Client: The target is a DUF4440 domain-containing protein from Micrococcales: MADDELTGLMRSLEHRFWDAMVERDAAAAAALCDEPTMVAGASGAATIDRAMFTSMLMSDGWVLRSYEITDVVAHRVTDDVAVVAYRVHEDLEVDGEDVALDAADTSTWVRRDGTWVCALHTESILGDAYGRDRARS

The starting minibinder is: SRLEEMERNIRNLLAGYQADPVARELQQQLLDLVRILDSGKEPTADVMERILKVLLKLAARHPELFHEGFVVAAQIANVMNQ

Predicted complex (target, then binder):
């Protein structure tokens, strides 16, 4: 598969996930996850199954209003395994107030029985090495 | 232990959010957990479920914590299922 075609595919998979978040469709977002999937960050790593992922996404108090994915880079590891990295800008509402943030995200996508699912996701907040001194809006 | 690592991860996540009353609630839940561990006992499922619920509530209030909150919440859930 040509690199442009792979990048287009990975972009579309990420848009499906982020669109599900905008629509607050936790089931659609969870269906894009491998079973189990993995998350990792500054606090370490863990696996999470789809039921727990769905439960965590149903929390109240926030709305993702829109997002913009840029700087997509994709790398095919095998015919059935690809990695993608990108920058995402998020516009949210938290407790009635507008909040924006920028992050660098990665995903590992695996194809199982003709369907791509995310096996690992990471996110790093941009502009602050620790992510904790950002002024609130 | 996994419980000690989990407690440390939650404490580190709270460090920038002390003015938020949800973070103070979570800090109180952590103090209760530490008391249980110091007595040589295992926390109950109810204790762990309260911590998980308050952690997710805190993460929802602070979008920059959402991913890290998921990581720690998954760690809690994995401890609960041992």
């Amino acid at each position: 598969m040509a690199d442009d075609e792979l990048t287009g595919l990975m972009r579309s998979l990420e848009h499906r996930f982020w669109d599900a978040m905008v629509e607050r469709d936790a089931a659609a977002a969870a269906a894009l996850c491998d079973e189990p999937t993995m998350v990792a960050g500054a606090s370490g790593a863990a696996t999470i199954d789809r039921a727990m992922f769905t439960s965590m996404l149903m929390s109240d108090g926030w709305v993702l209003r829109s997002y913009e994915i840029t700087d997509v880079v994709a790398h095919r590891v095998t015919d059935d395994v690809a990695v993608v990295a990108y920058r995402v800008h998020e516009d949210l509402e938290v407790d009635g107030e507008d909040v924006a943030l920028d992050a660098a995200d990665t995903s590992t996508w695996v194809r199982r029985d003709g369907t791509w699912v995310c096996a690992l996701h990471t996110e790093s907040i941009l502009g602050d090495a620790y992510g904790r001194d950002r002024a609130r809006s | 232990s996994r419980l000690e690592e989990m407690e440390r991860n939650i404490r580190n996540l709270l460090a920038g959010y002390q003015a938020d009353p949800v973070a103070r609630e979570l800090q109180q839940q952590l103090l209760d957990l530490v008391r249980i561990l110091d007595s040589g006992k295992e926390p109950t499922a109810d204790v762990m479920e309260r911590i998980l619920k308050v952690l997710l509530k805190l993460a929802a209030r602070h979008p920059e914590l959402f991913h890290e909150g998921f990581v720690v919440a998954a760690q809690i859930a994995n401890v609960m299922n041992q």

Consultant: All structures and binding outcomes here are predicted by a model, not measured in an experiment.

Client: What does V71I do to the binder in the first round?

Consultant: Computed binding goes up. Position 71, in helix 4, keeps target V39, A40, S43 and A45, and isoleucine also reaches G41. Its extra carbon probably fills this patch better. This becomes the parent sequence.

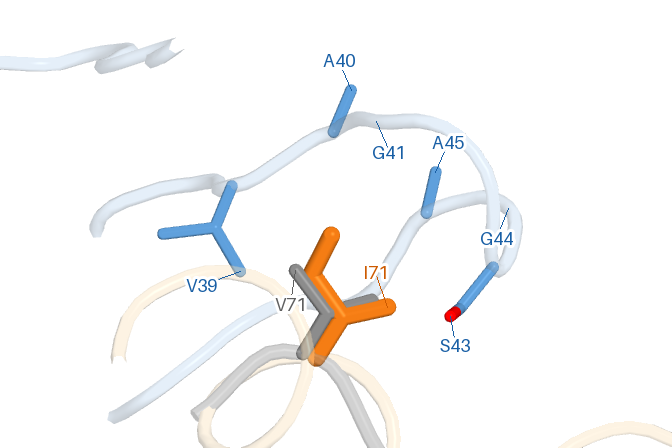
V71I near target V39, A40, G41 and S43, with the old side chain gray, the new one orange and target residues blue. Only one of the repeated predictions is pictured each time, with dashes for its possible hydrogen bonds; the text follows the consensus of the predictions, so the two can differ.

Client: And E68K, also in helix 4?

Consultant: The predicted effect is strongly negative, and the binder can no longer be placed reliably. Its E68 lies against target G41 and A42, hydrogen bonding to the backbone of A42 and S43 and to the S43 side chain. Lysine cannot accept hydrogen bonds as a carboxylate does, which likely explains the loss.

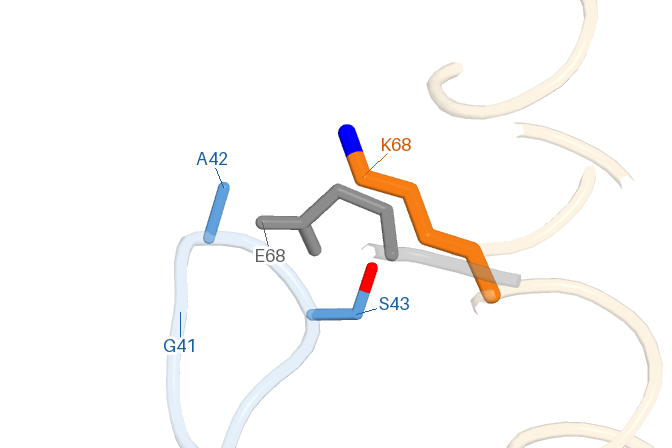
E68K laid onto the earlier pose, beside target G41, A42 and S43.

Client: How about F70M?

Consultant: It is computed to be favorable, and is kept. Both side chains touch target I48, F53 and M56. Elsewhere, binder A60 gains a backbone hydrogen bond with target W62, and binder P63 meets target W62 and L101. Flexible methionine may let these neighbors settle closer.

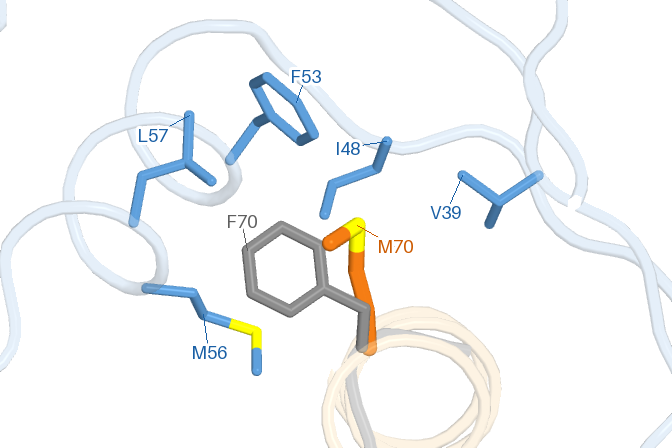
F70M among target I48, F53 and M56.

Client: What happens with R35E/H67Y?

Consultant: The pair is superior by the score and joins the parent sequence. Position 35, in helix 2, makes no lasting target contact. Like histidine, Y67 touches target T122 and E123 and hydrogen bonds to the A40 backbone, but it adds a bond to the H121 backbone.

The binder also shifts. Its N9 leaves target S43, its L56 moves from target M56 to G61 and W62, and its K53 forms a salt bridge with target D60. Tyrosine is the more obvious cause, but neither edit is isolated.

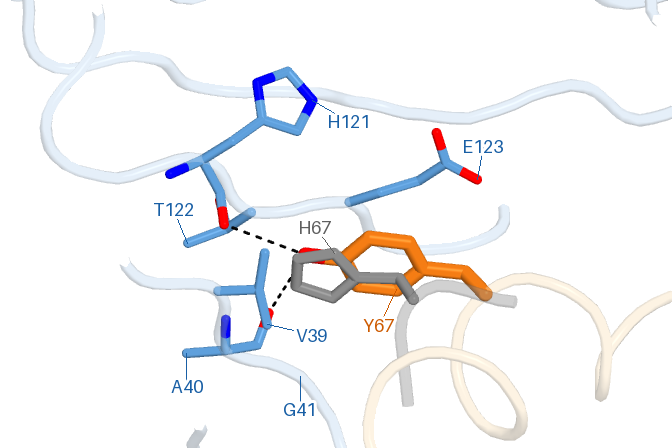
H67Y beside target A40, H121, T122 and E123.

Client: What does V22I give?

Consultant: Computed binding goes down sharply. Neither residue at this helix 2 position holds the target, yet the pose changes: binder N9 returns to target S43, and the new helix 3 contacts, K53 with D60 and L56 with G61 and W62, disappear. No local contact explains why.

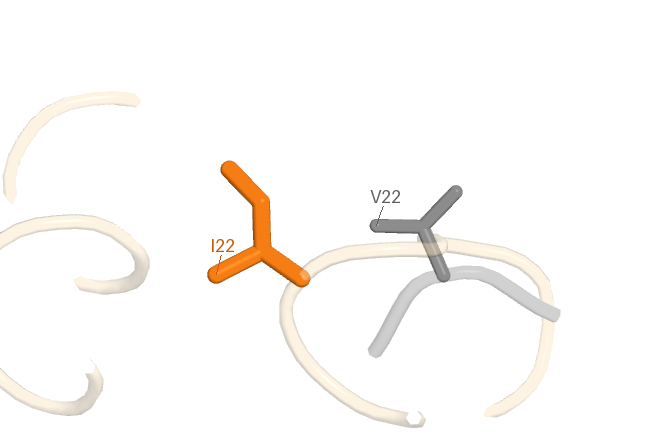
V22I, with the old binder laid onto the new pose and no target residue close enough to draw.

Client: And A19D?

Consultant: It is inferior by the score. This loop position is also off the interface, and the binder again shifts and loses the same helix 3 contacts. The link to the aspartate is unclear.

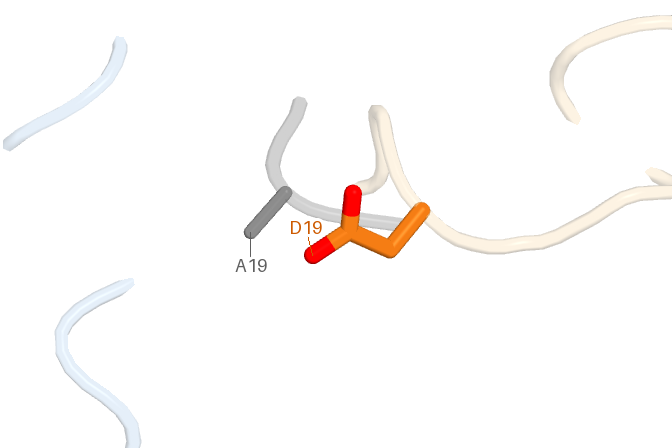
A19D, with the old binder laid onto the new pose and no target residue near enough to show.

Client: How does A59L/A73V fare?

Consultant: The predicted effect is strongly negative. In helix 3, A59 grazes target V94 and V99, whereas leucine only brushes M56. Position 73 trades a faint contact with target M56 for a firmer one with M52. The added bulk may displace the binder, whose K53 and L56 lose their partners.

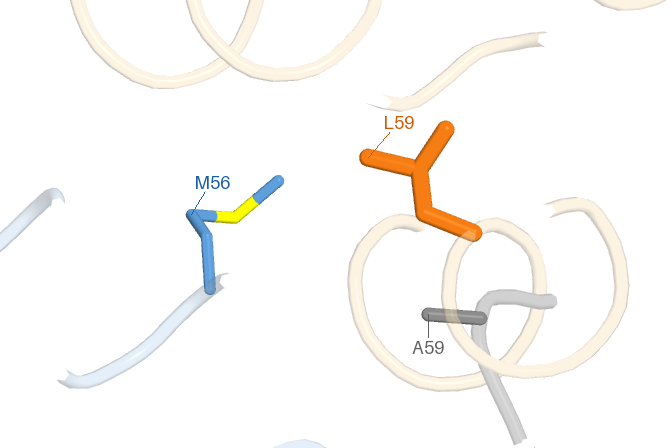
A59L near target M56, with the old binder laid onto the new pose.

Client: What about M70Y?

Consultant: Computed binding goes down a long way. In the parent sequence, M70 rests against target M56 and W62. Tyrosine hydrogen bonds to the M56 backbone but loses W62, and helix 3 slips again. Since phenylalanine also trails methionine, this site seems to prefer a flexible chain to a rigid ring.

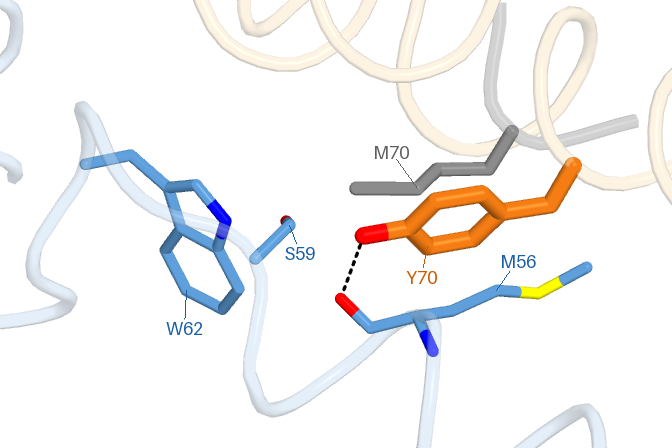
M70Y beside target M56, S59 and W62.

Client: Take N9L/L52R/F66L/E68D next.

Consultant: The set is computed to be unfavorable. Position 9 stays clear of the target, and R52 keeps target M56 while adding S55. Binder F66 touches target W62, L92, V94 and L101, but leucine retains only L92. The shorter D68 keeps the hydrogen bond to target A42 and loses those to S43. Reduced reach at either 66 or 68 could be responsible.

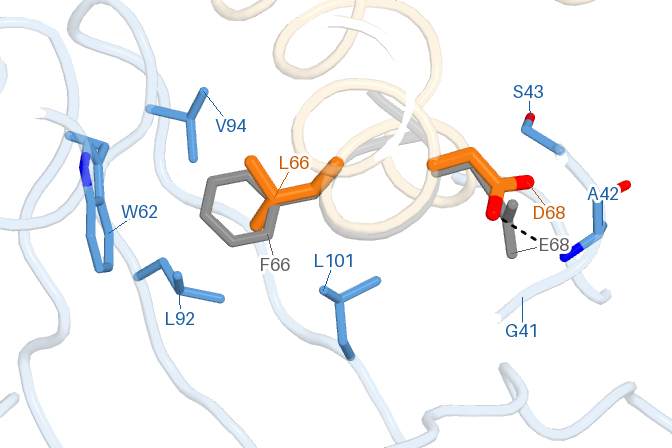
E68D and F66L with target A42, S43, W62, L92, V94 and L101.

Client: And N12Q/L52E/P63S/E64V?

Consultant: It is far inferior by the score, with no dependable placement on the target. N12 has no stable contact to lose, but binder L52 touches target M56, P63 touches V99, and E64 touches I125 and pairs with R132. Making hydrophobic contacts polar while removing a salt bridge is plausibly costly, though the blame cannot be divided.

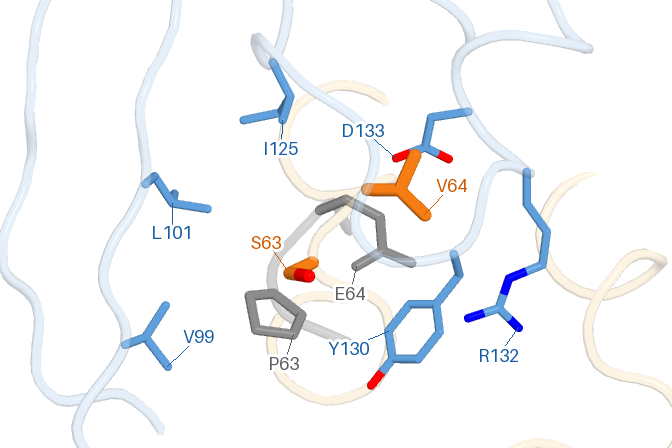
E64V and P63S laid onto the earlier pose, near target V99, I125 and R132.

Client: What does F66Y do?

Consultant: The predicted effect is negative, and large. The ring keeps target W62 but leaves L92, V94 and L101, with tyrosine hydrogen bonding to the backbone of target M56 and L57. The binder shifts and loses its K53 salt bridge. The hydroxyl probably suits the hydrophobic pocket poorly and draws the ring away.

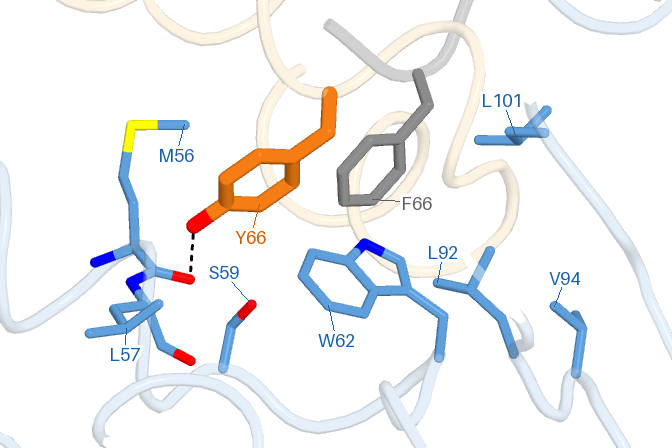
F66Y among target M56, L57, W62, L92, V94 and L101.

Client: How about L52I/A74V?

Consultant: Computed binding goes down steeply. I52 lets go of target M56, while V74 adds target A46 and M52 to alanine's contact with I48. The binder moves, losing the K53 and L56 contacts. Both new residues branch close to the backbone, which may fit these helical sites badly.

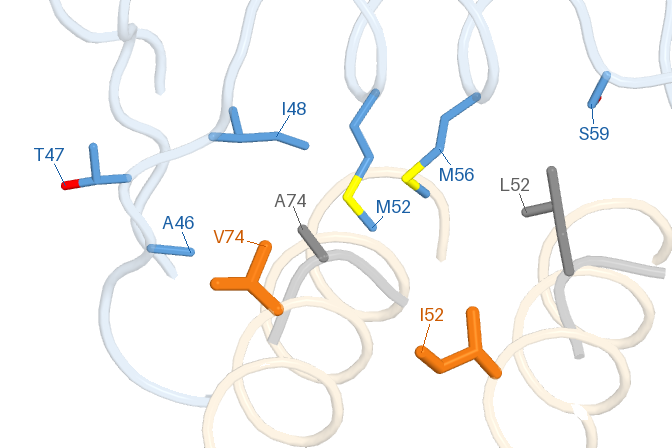
A74V and L52I near target A46, I48, M52 and M56.

Client: And N12H/L13A/E64Q/A73I?

Consultant: That combination is computed to be very unfavorable. In helix 1, H12 and A13 only skim target A42 and S43, while I73 presses closer to target M56. Neutral Q64 keeps target I125 but swaps the R132 salt bridge for a hydrogen bond to the Y130 backbone. Binder F66 also loses target L92 and V94, and K53 its salt bridge. Lost charge or crowding at 73 may contribute.

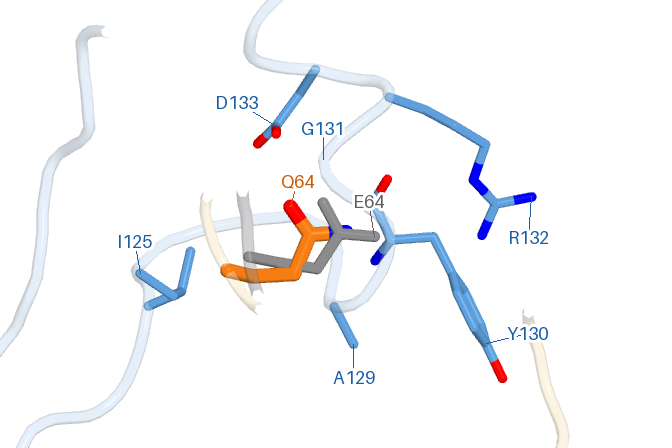
E64Q beside target I125, Y130 and R132.

Client: What comes of L56F/A60V/E64Y/E68A?

Consultant: It is much inferior by the score. F56 keeps target W62 but exchanges G61 and V94 for M56 and S59, and V60 adds target D95. Y64 gives up the salt bridge to target R132, and A68 loses the hydrogen bonds to target A42 and S43. Those polar losses probably outweigh any new packing.

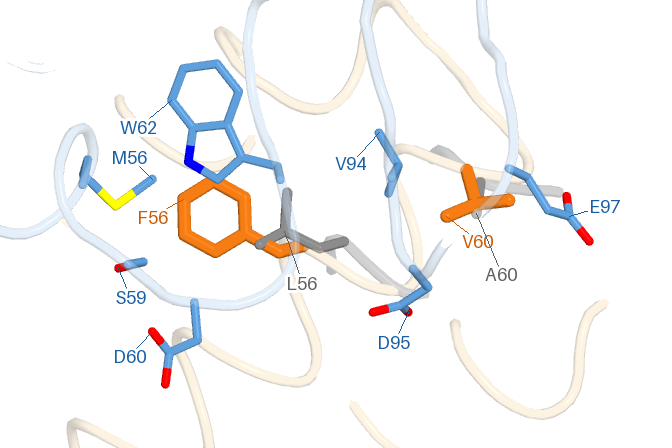
L56F and A60V near target M56, S59, W62, V94 and D95.

Client: And L14V/V22I/Q27E/P43S?

Consultant: The predicted effect is positive, giving a new parent sequence. None of these binder positions steadily touches the target. Elsewhere, binder K53 sits closer to target D60, K57 meets D95 and E64 meets R134, while Y67 loses its A40 hydrogen bond. The benefit is presumably indirect. V22I is unfavorable alone, so its effect may depend on the accompanying edits.

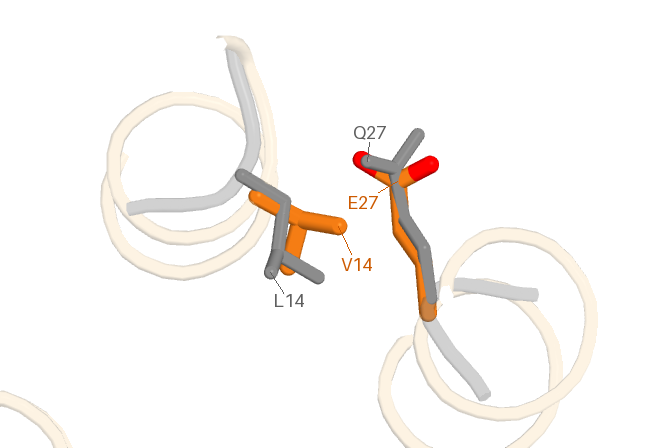
L14V and Q27E, with no target residue close enough to draw.

Client: What about L56R/P63V/E64K/F66M?

Consultant: Computed binding goes down heavily. R56 forms a salt bridge with target D95 but leaves G61 and V94, while V63 keeps target V99. K64 loses the salt bridge to target R134, M66 loses target L92, and binder K53 separates from target D60. The new charge pair apparently cannot offset these losses.

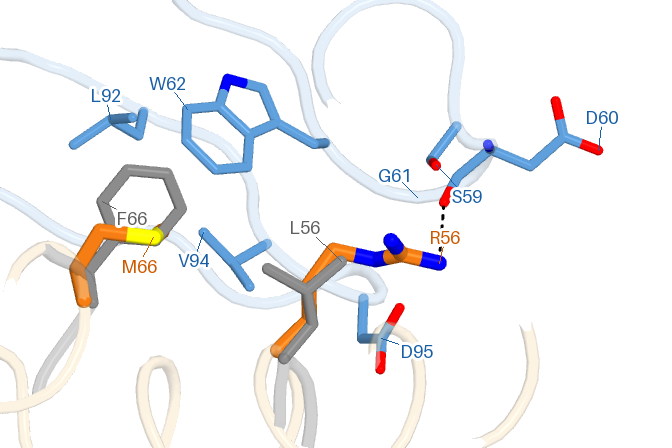
L56R and F66M near target D60, W62, L92, V94 and D95.

Client: Which design is best overall?

Consultant: The one carrying V71I, F70M, R35E/H67Y and L14V/V22I/Q27E/P43S. Its predicted binding is far better than the start's, with a confidently modelled interface: SRLEEMERNIRNLVAGYQADPIARELEQQLLDLVEILDSGKESTADVMERILKVLLKLAARHPELFYEGMIVAAQIANVMNQ

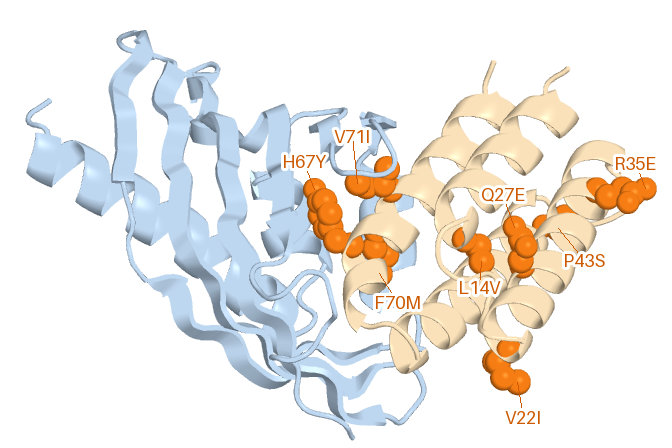
The final complex, with the target pale blue, the binder pale orange and side chains that differ from the start as orange spheres.

Client: So what does this target want from a binder?

Consultant: The predictions favor an interface carried by helices 3 and 4. The best-supported choices are glutamate at 68 to hydrogen bond with target A42 and S43, isoleucine at 71 against target V39 to G41, flexible methionine at 70 against target M56 and W62, and phenylalanine at 66 against target W62, L92 and V94. Binder Q75 and N78, never varied, hydrogen bond along the target backbone at S43, A45 and T47.

With less certainty, they favor tyrosine at 67 by target H121, leucines at 52 and 56, and complementary charges: binder K53, K57 and E64 opposite target D60, D95 and R134.

They disfavor lysine at 68 and tyrosine at 66 or 70. Combined edits also caution against shortening 68, removing the acid at 64, or enlarging the alanines at 59, 60, 73 and 74. An added hydrogen bond or contact is a poor trade, in these predictions, when helix 3 loses its hold on target D60 to W62.